# Mutating a nanobody against a cupin protein

The target was a cupin domain-containing protein from Aliamphritea, possibly a single domain of it.

Target sequence: MAIFKMAGVQRAVTEALDDWGDTPVPEDGPASKLRGLAQTFDDDRVEVGVWEASPGRWRRQIEQAEMCYFLAGHCSYTDEAGVTTDIRAGDLLYFPANSLGIWEIHQPSRKVFIVHQ

Starting nanobody (VHH): QVQLVESGGGLVQAGGSLRLSCAVSGRTLGLYMGGWFRQAPGKEREFVAGISLFFGITYVADSAKGRFTISRDNAKNSVYLQMDSLKPEDTALYYCAAGRSRKKSHVLSPEFYEYWGQGTQVTVSS

Modelled complex:
Amino acid sequence: MAIFKMAGVQRAVTEALDDWGDTPVPEDGPASKLRGLAQTFDDDRVEVGVWEASPGRWRRQIEQAEMCYFLAGHCSYTDEAGVTTDIRAGDLLYFPANSLGIWEIHQPSRKVFIVHQ
Amino acid sequence: QVQLVESGGGLVQAGGSLRLSCAVSGRTLGLYMGGWFRQAPGKEREFVAGISLFFGITYVADSAKGRFTISRDNAKNSVYLQMDSLKPEDTALYYCAAGRSRKKSHVLSPEFYEYWGQGTQVTVSS
Repeated sequence: MAIFKMAGVQRAVTEALDDWGDTPVPEDGPASKLRGLAQTFDDDRVEVGVWEASPGRWRRQIEQAEMCYFLAGHCSYTDEAGVTTDIRAGDLLYFPANSLGIWEIHQPSRKVFIVHQ
Repeated sequence: QVQLVESGGGLVQAGGSLRLSCAVSGRTLGLYMGGWFRQAPGKEREFVAGISLFFGITYVADSAKGRFTISRDNAKNSVYLQMDSLKPEDTALYYCAAGRSRKKSHVLSPEFYEYWGQGTQVTVSS
């Protein structure tokens, strides 16, 4: 099996990212525009990718456990207990499976992520 | 690798209710859409209801709005279609489907679903 490499994830590769669509429009602000690239491996047991989000706010369940590392931006995730995690470039996060909460993107944000089933 | 199995179909009188279940098994990572489609004899397969898992939103076809509800149970890896106030014109073979697209507009169209069940028959007598 060959090593997979996604080159240049730190750089702005905006033109190369797929359009993942807009979030639902919140009552009091813009919809986030989501873009990214993702690929599955290991007979669809692992998904690896890069994700970008423009400012906005939406509810998101993270069904499979996810580790991610933020390359740029400023955002937060507020869980169902009302606990807000502030997130900035250089932060590494682990989301347990079935994490439910609200993303709020304060500044355009970019992360790399791995999801494992 | 991904398998979808429908259940819950049957014969019901007009005005009645049924709950369809779709059990999803196998390699489910990267599936971001779930949907229900139906096909009556001599007609094309049509969208009934769907869910964007990526955005957590649901869609229901105009013909079923207010009567059908789609839902998901993550613990059971299942998608459900609750059908209330059934009419004879709801008679069809109902298929569940799953897909990998993250785009919410793709939920409405069968061509964007990679995986399909065998179907379960719903028959509504007048």

Residues are numbered sequentially along each chain, without an antibody scheme. All structures and binding effects described here were predicted by computation, and none was measured.

The site lay mostly on strands. Target residues D44 to E47, Q64 and V115 to Q117 formed a partly acidic, partly nonpolar patch facing the binder's CDR1. Target W20, P24 and L34 offered CDR2 a hydrophobic surface, while the basic CDR3 reached target D19 to D22, D44 and E47.

## The CDR1 patch and the W20 surface

Step 1 combined L29Y and Y32H in CDR1, and computed binding stayed about level. Binder L29 had rested against target D44 to E47, Q64, V115 and Q117, whereas tyrosine reached only D44, R45 and Q117. Binder H32 preserved the hydrogen bond to target E47. The pose shifted, and new contacts, including a backbone hydrogen bond from binder K104 to target D19, may have offset the losses. Neither mutation was kept.

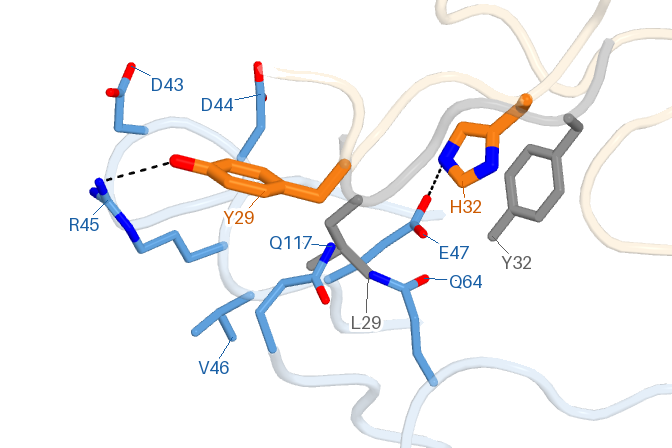
L29Y and Y32H near target D43 to E47, Q64 and Q117, with old side chains in gray, new ones in orange and target residues in blue. In every panel, a dashed line is a polar contact in that particular model; the description keeps to bonds found in a majority of the models.

Step 2, F54E in CDR2, made the modelled interaction weaker and was dropped. The phenylalanine had lain against target W20 and L34, while glutamate found no lasting partner. A charged carboxylate was probably a poor substitute for a ring covering these nonpolar side chains.

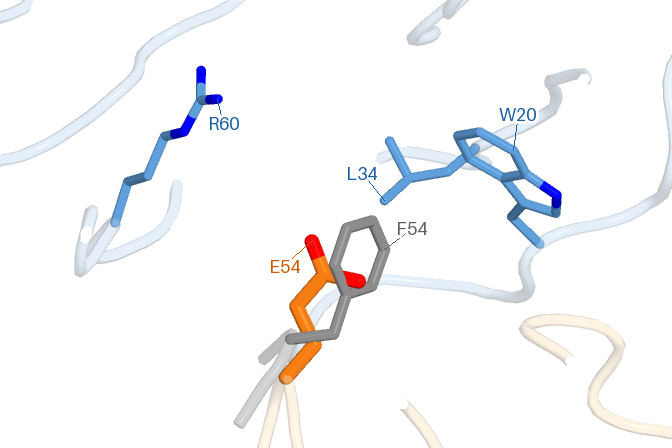
F54E beside target W20, L34 and R60.

Step 3, L29I, outperformed the starting design in silico. Isoleucine retained the packing against target R45, V46, E47, Q64, V115 and Q117 and added H116, though the D44 contact and a backbone hydrogen bond to Q117 dropped out. Binder T28 gained a hydrogen bond to target Q64. Branching closer to the backbone may have fitted this patch better while keeping the side chain hydrophobic. This variant became the working design.

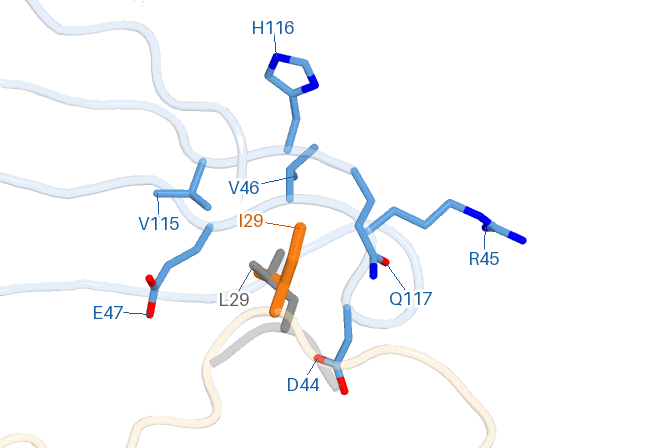
L29I among target D44 to E47 and V115 to Q117.

Step 4 paired F55L in CDR2 with K104P in CDR3, and computed binding went up. Binder F55 had spread across target D22, T23, P24 and L34, while leucine touched just T23. Binder K104, by then only grazing target D22 to P24, gave way to a proline seated against G21. The contacts did not readily explain the gain. Proline may have steadied the loop, but the two effects could not be separated. Both mutations were carried forward.

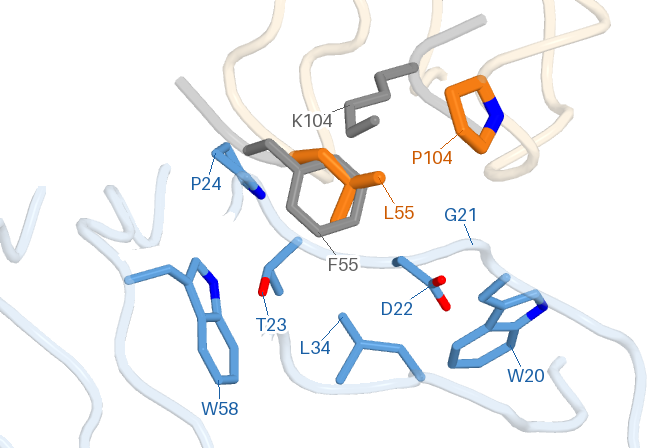
F55L and K104P with target W20 to P24, L34 and W58.

## The loops around target D44 and E47

In step 5, R27H with I29E was computed to be strongly unfavorable, and both were discarded. Binder R27 had lain along target D43 to R45, with binder I29 in the adjoining patch. The variant could not be placed reliably, so its contacts were unknown. Glutamate would plausibly be repelled by target D44 and E47 and match V46 and V115 poorly, although the histidine may also have contributed.

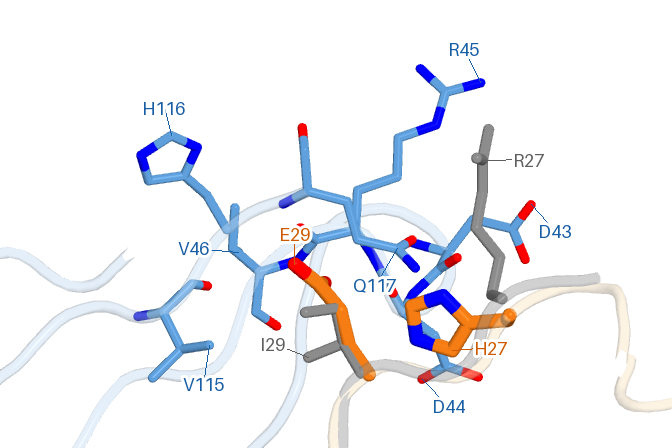
R27H and I29E laid onto the earlier pose, near target D43 to V46 and V115 to Q117.

Step 6 introduced F54V and R102L. Computed binding fell sharply, leaving the working design unchanged. Binder F54 had covered target W20 and L34, and binder R102 had both leaned on W20 and formed a salt bridge with E47. No trustworthy pose emerged. Valine offers less surface and leucine cannot pair with a carboxylate, so either loss could have mattered.

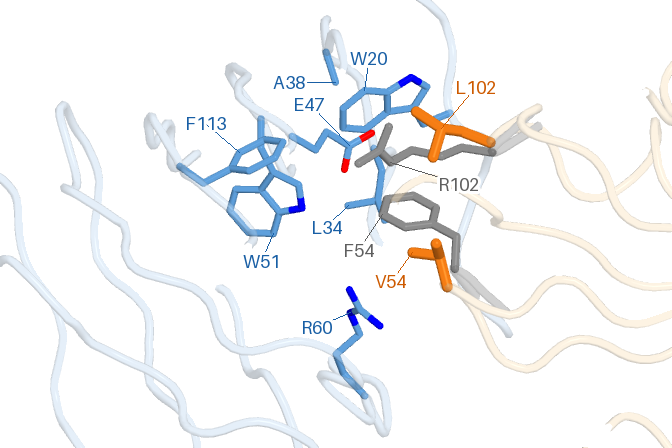
F54V and R102L superimposed on the earlier pose, with target W20, L34, E47 and F113.

Step 7, I29L with R102Y, underperformed badly in silico and was not kept. Its binding geometry was uncertain. Leucine had been workable in the CDR1 patch at the start, though less favorable than isoleucine. Suspicion therefore fell more on the tyrosine, which lacked the charge to replace the salt bridge to target E47, but R102Y was not tested alone.

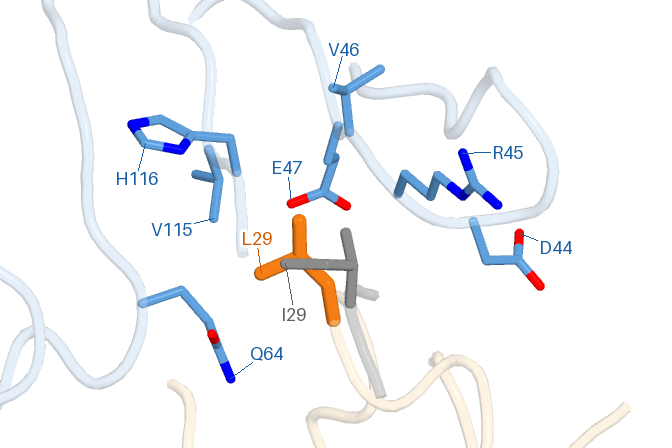
I29L laid onto the earlier pose, beside target D44 to E47, Q64, V115 and H116.

With I29F and L55F in step 8, the modelled interaction became much weaker, and the pair was set aside. Binder I29 had sat against target V46, V115 and their neighbors, and binder L55 against target T23, but the new contacts could not be assigned with confidence. A ring at position 29 may have been too bulky here. However, tyrosine had been tolerated in step 1 with a shifted pose, and the reversion at position 55 could have shared the blame.

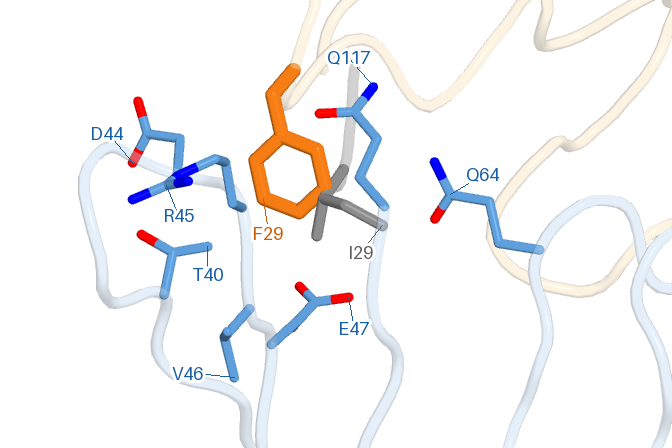
I29F with target T40, D44 to E47, Q64 and Q117.

Step 9, G30N in CDR1, was predicted to be harmless but brought no clear gain. Glycine had only brushed target T40 and E47, while asparagine settled against T40. The backbones of binder G26 and T28 also gained hydrogen bonds to target Q117. Added contacts alone were evidently not enough, and the working design retained glycine.

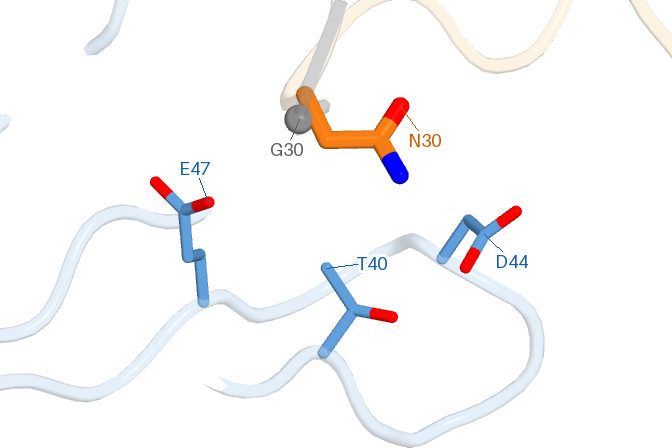
G30N next to target T40, D44 and E47.

Step 10 brought G26I in CDR1 and H106D in CDR3, a pair computed to be favorable. Neither position held a stable target contact before or after, so the effect was presumably indirect, perhaps through loop shape. New hydrogen bonds joined the binder R27 backbone to target Q117, binder T28 to target D44, and the backbones of binder I29 and target D44. Binder R27 no longer sat near the like charge of target R45. It also lost its packing on D44, as binder P104 did on target G21. Both mutations entered the working design, with their individual shares unknown.

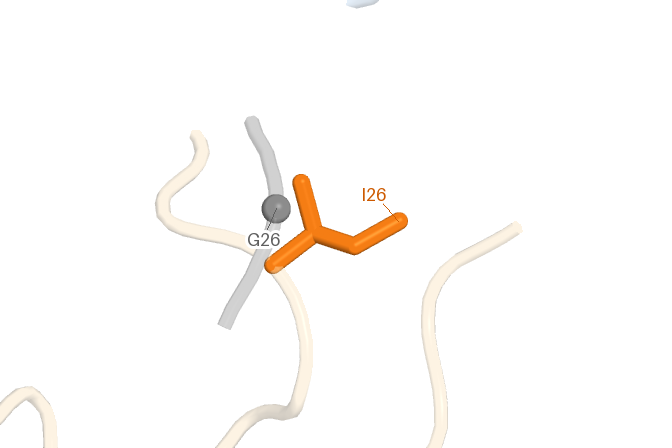
G26I, with no target residue near enough to be drawn.

Step 11, I29Q with R100F, was predicted to be very harmful and was rejected. No dependable pose was found. Glutamine put a polar amide where isoleucine had met target V46 and V115, and phenylalanine removed the charge behind binder R100's salt bridge to target D44. Either change, or both, could have caused the drop.

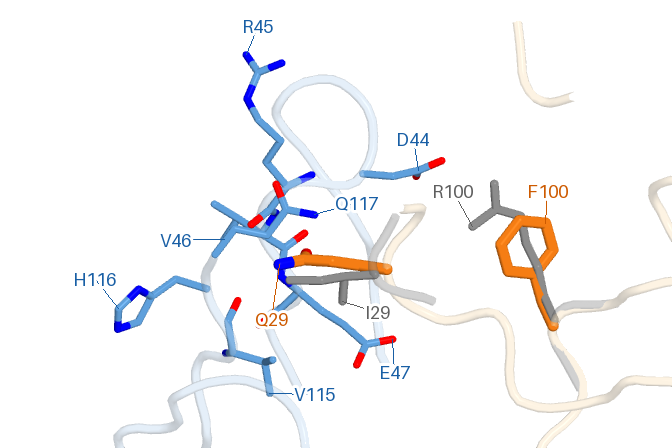
I29Q and R100F overlaid on the earlier pose, with target D44 to E47 and V115 to Q117.

## The stretch from target W20 to P24

Step 12 combined F54E and I57P in CDR2, and computed binding went down. This time binder E54 formed a salt bridge with target R60, in place of the ring's contacts with W20 and L34. Proline lost the hold that binder I57 had on target P24. The new charge pair apparently did not repay the lost hydrophobic packing, in line with step 2. Neither mutation was retained.

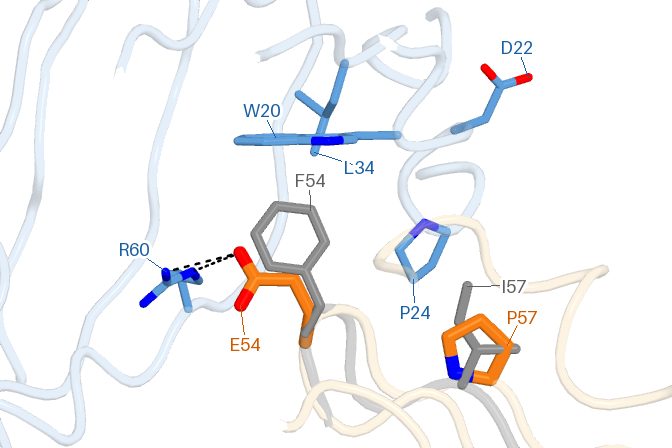
F54E and I57P near target W20, D22, P24, L34 and R60.

In step 13, P104L alone made the modelled interaction far weaker, so proline stayed. It had only skimmed target W20 to D22, and leucine similarly skimmed D22 and T23, while the binder F54 backbone gained a hydrogen bond to target R60. These contacts did not explain so large a loss. An effect on CDR3 conformation was possible, although the earlier designs with lysine showed that proline was not the only workable residue.

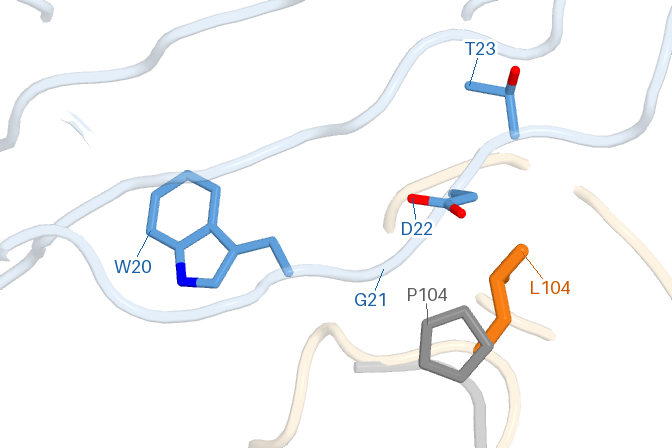
P104L alongside target W20 to T23.

Step 14, T28K with L55F, underperformed the working design in silico and was dropped. Lysine exchanged the threonine's hydrogen bond to target D44 for packing there, plus a salt bridge to D43 and a hydrogen bond to its backbone. Phenylalanine added target D22 and P24 to the T23 and L34 contacts that leucine now made. The broader contacts did not account for the decline, and neither mutation could be singled out.

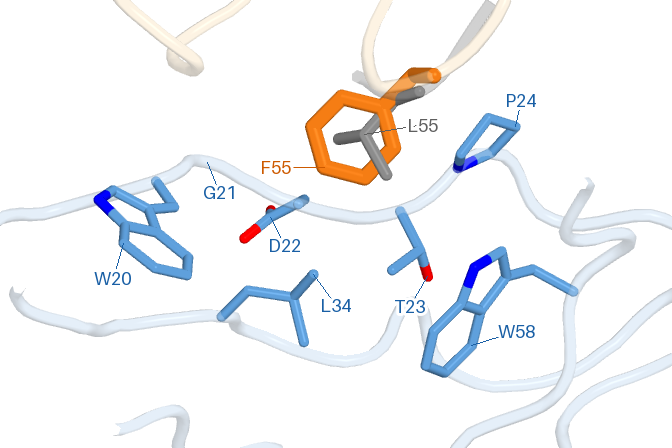
L55F against target W20 to P24, L34 and W58.

## The acidic residues from target D43 to E47

Step 15 made R100V and R102S in CDR3, and computed binding went down steeply. The arginines had formed salt bridges with target D44 and E47 respectively, and binder R102 had also rested on target W20. The variant had no credible placement and was discarded. The result suggested that at least one of these long, positive side chains was important.

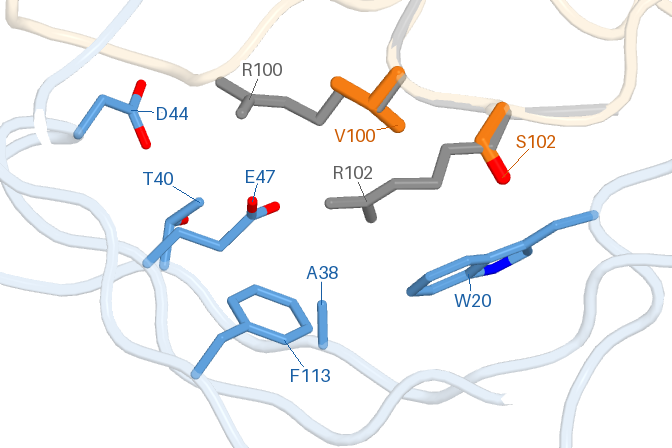
R100V and R102S laid onto the earlier pose, near target W20, T40, D44 and E47.

Step 16, I29K, was computed to be highly unfavorable and was not adopted. Isoleucine had nestled among target R45 to E47, Q64 and V115 to Q117, with its backbone hydrogen-bonded to D44. Lysine instead formed a salt bridge with target D43 in a different pose. Its charged tip probably suited the partly nonpolar patch poorly, despite the nearby acids.

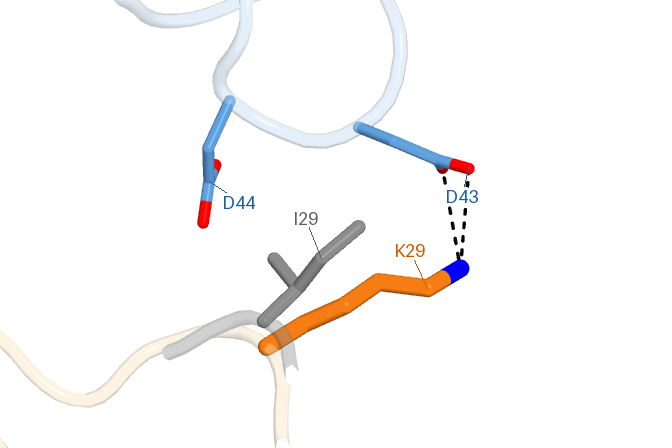
I29K with target D43 and D44, the old binder laid onto the new pose.

## The whole interface

The best design was the working design from step 10, carrying G26I, L29I, F55L, K104P and H106D. It far outperformed the start in silico, and its interface was predicted with confidence.

Final sequence: QVQLVESGGGLVQAGGSLRLSCAVSIRTIGLYMGGWFRQAPGKEREFVAGISLFLGITYVADSAKGRFTISRDNAKNSVYLQMDSLKPEDTALYYCAAGRSRKPSDVLSPEFYEYWGQGTQVTVSS

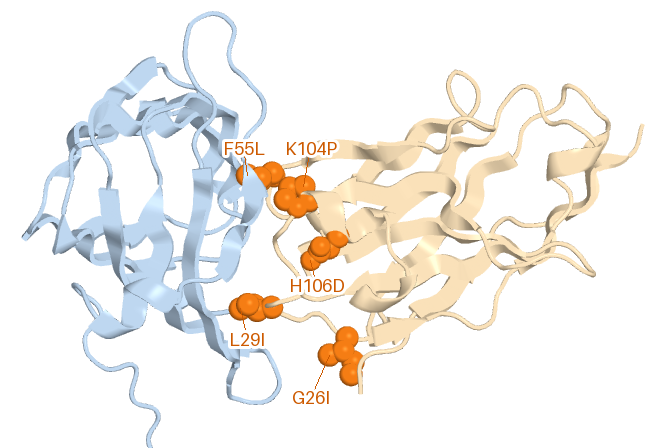
The final complex, with the target in pale blue, the binder in pale orange and side chains that differ from the start as orange spheres.

The predictions favored a branched aliphatic side chain at binder position 29, isoleucine over leucine, against target V46, V115 and H116. Around it, binder T28 and Y32 supplied hydrogen bonds to target D44 and E47. The predictions also favored phenylalanine at binder position 54 over target W20 and L34, and arginines at binder positions 100 and 102 facing target D44 and E47, although the arginines were only changed in double mutants.

Proline was preferred to leucine at binder position 104. Support for binder L55, I26 and D106 came only from paired mutations. Binder I57 covered target P24, while binder R72 and N74 at target E63, and binder K103 at target D19, made contacts that were never tested.

The predictions argued against charge at binder position 29, glutamate at 54 and leucine at 104, and less directly against glutamine or phenylalanine at 29 and removal of the CDR3 arginines. Trading hydrophobic packing for a new salt bridge did not improve computed binding.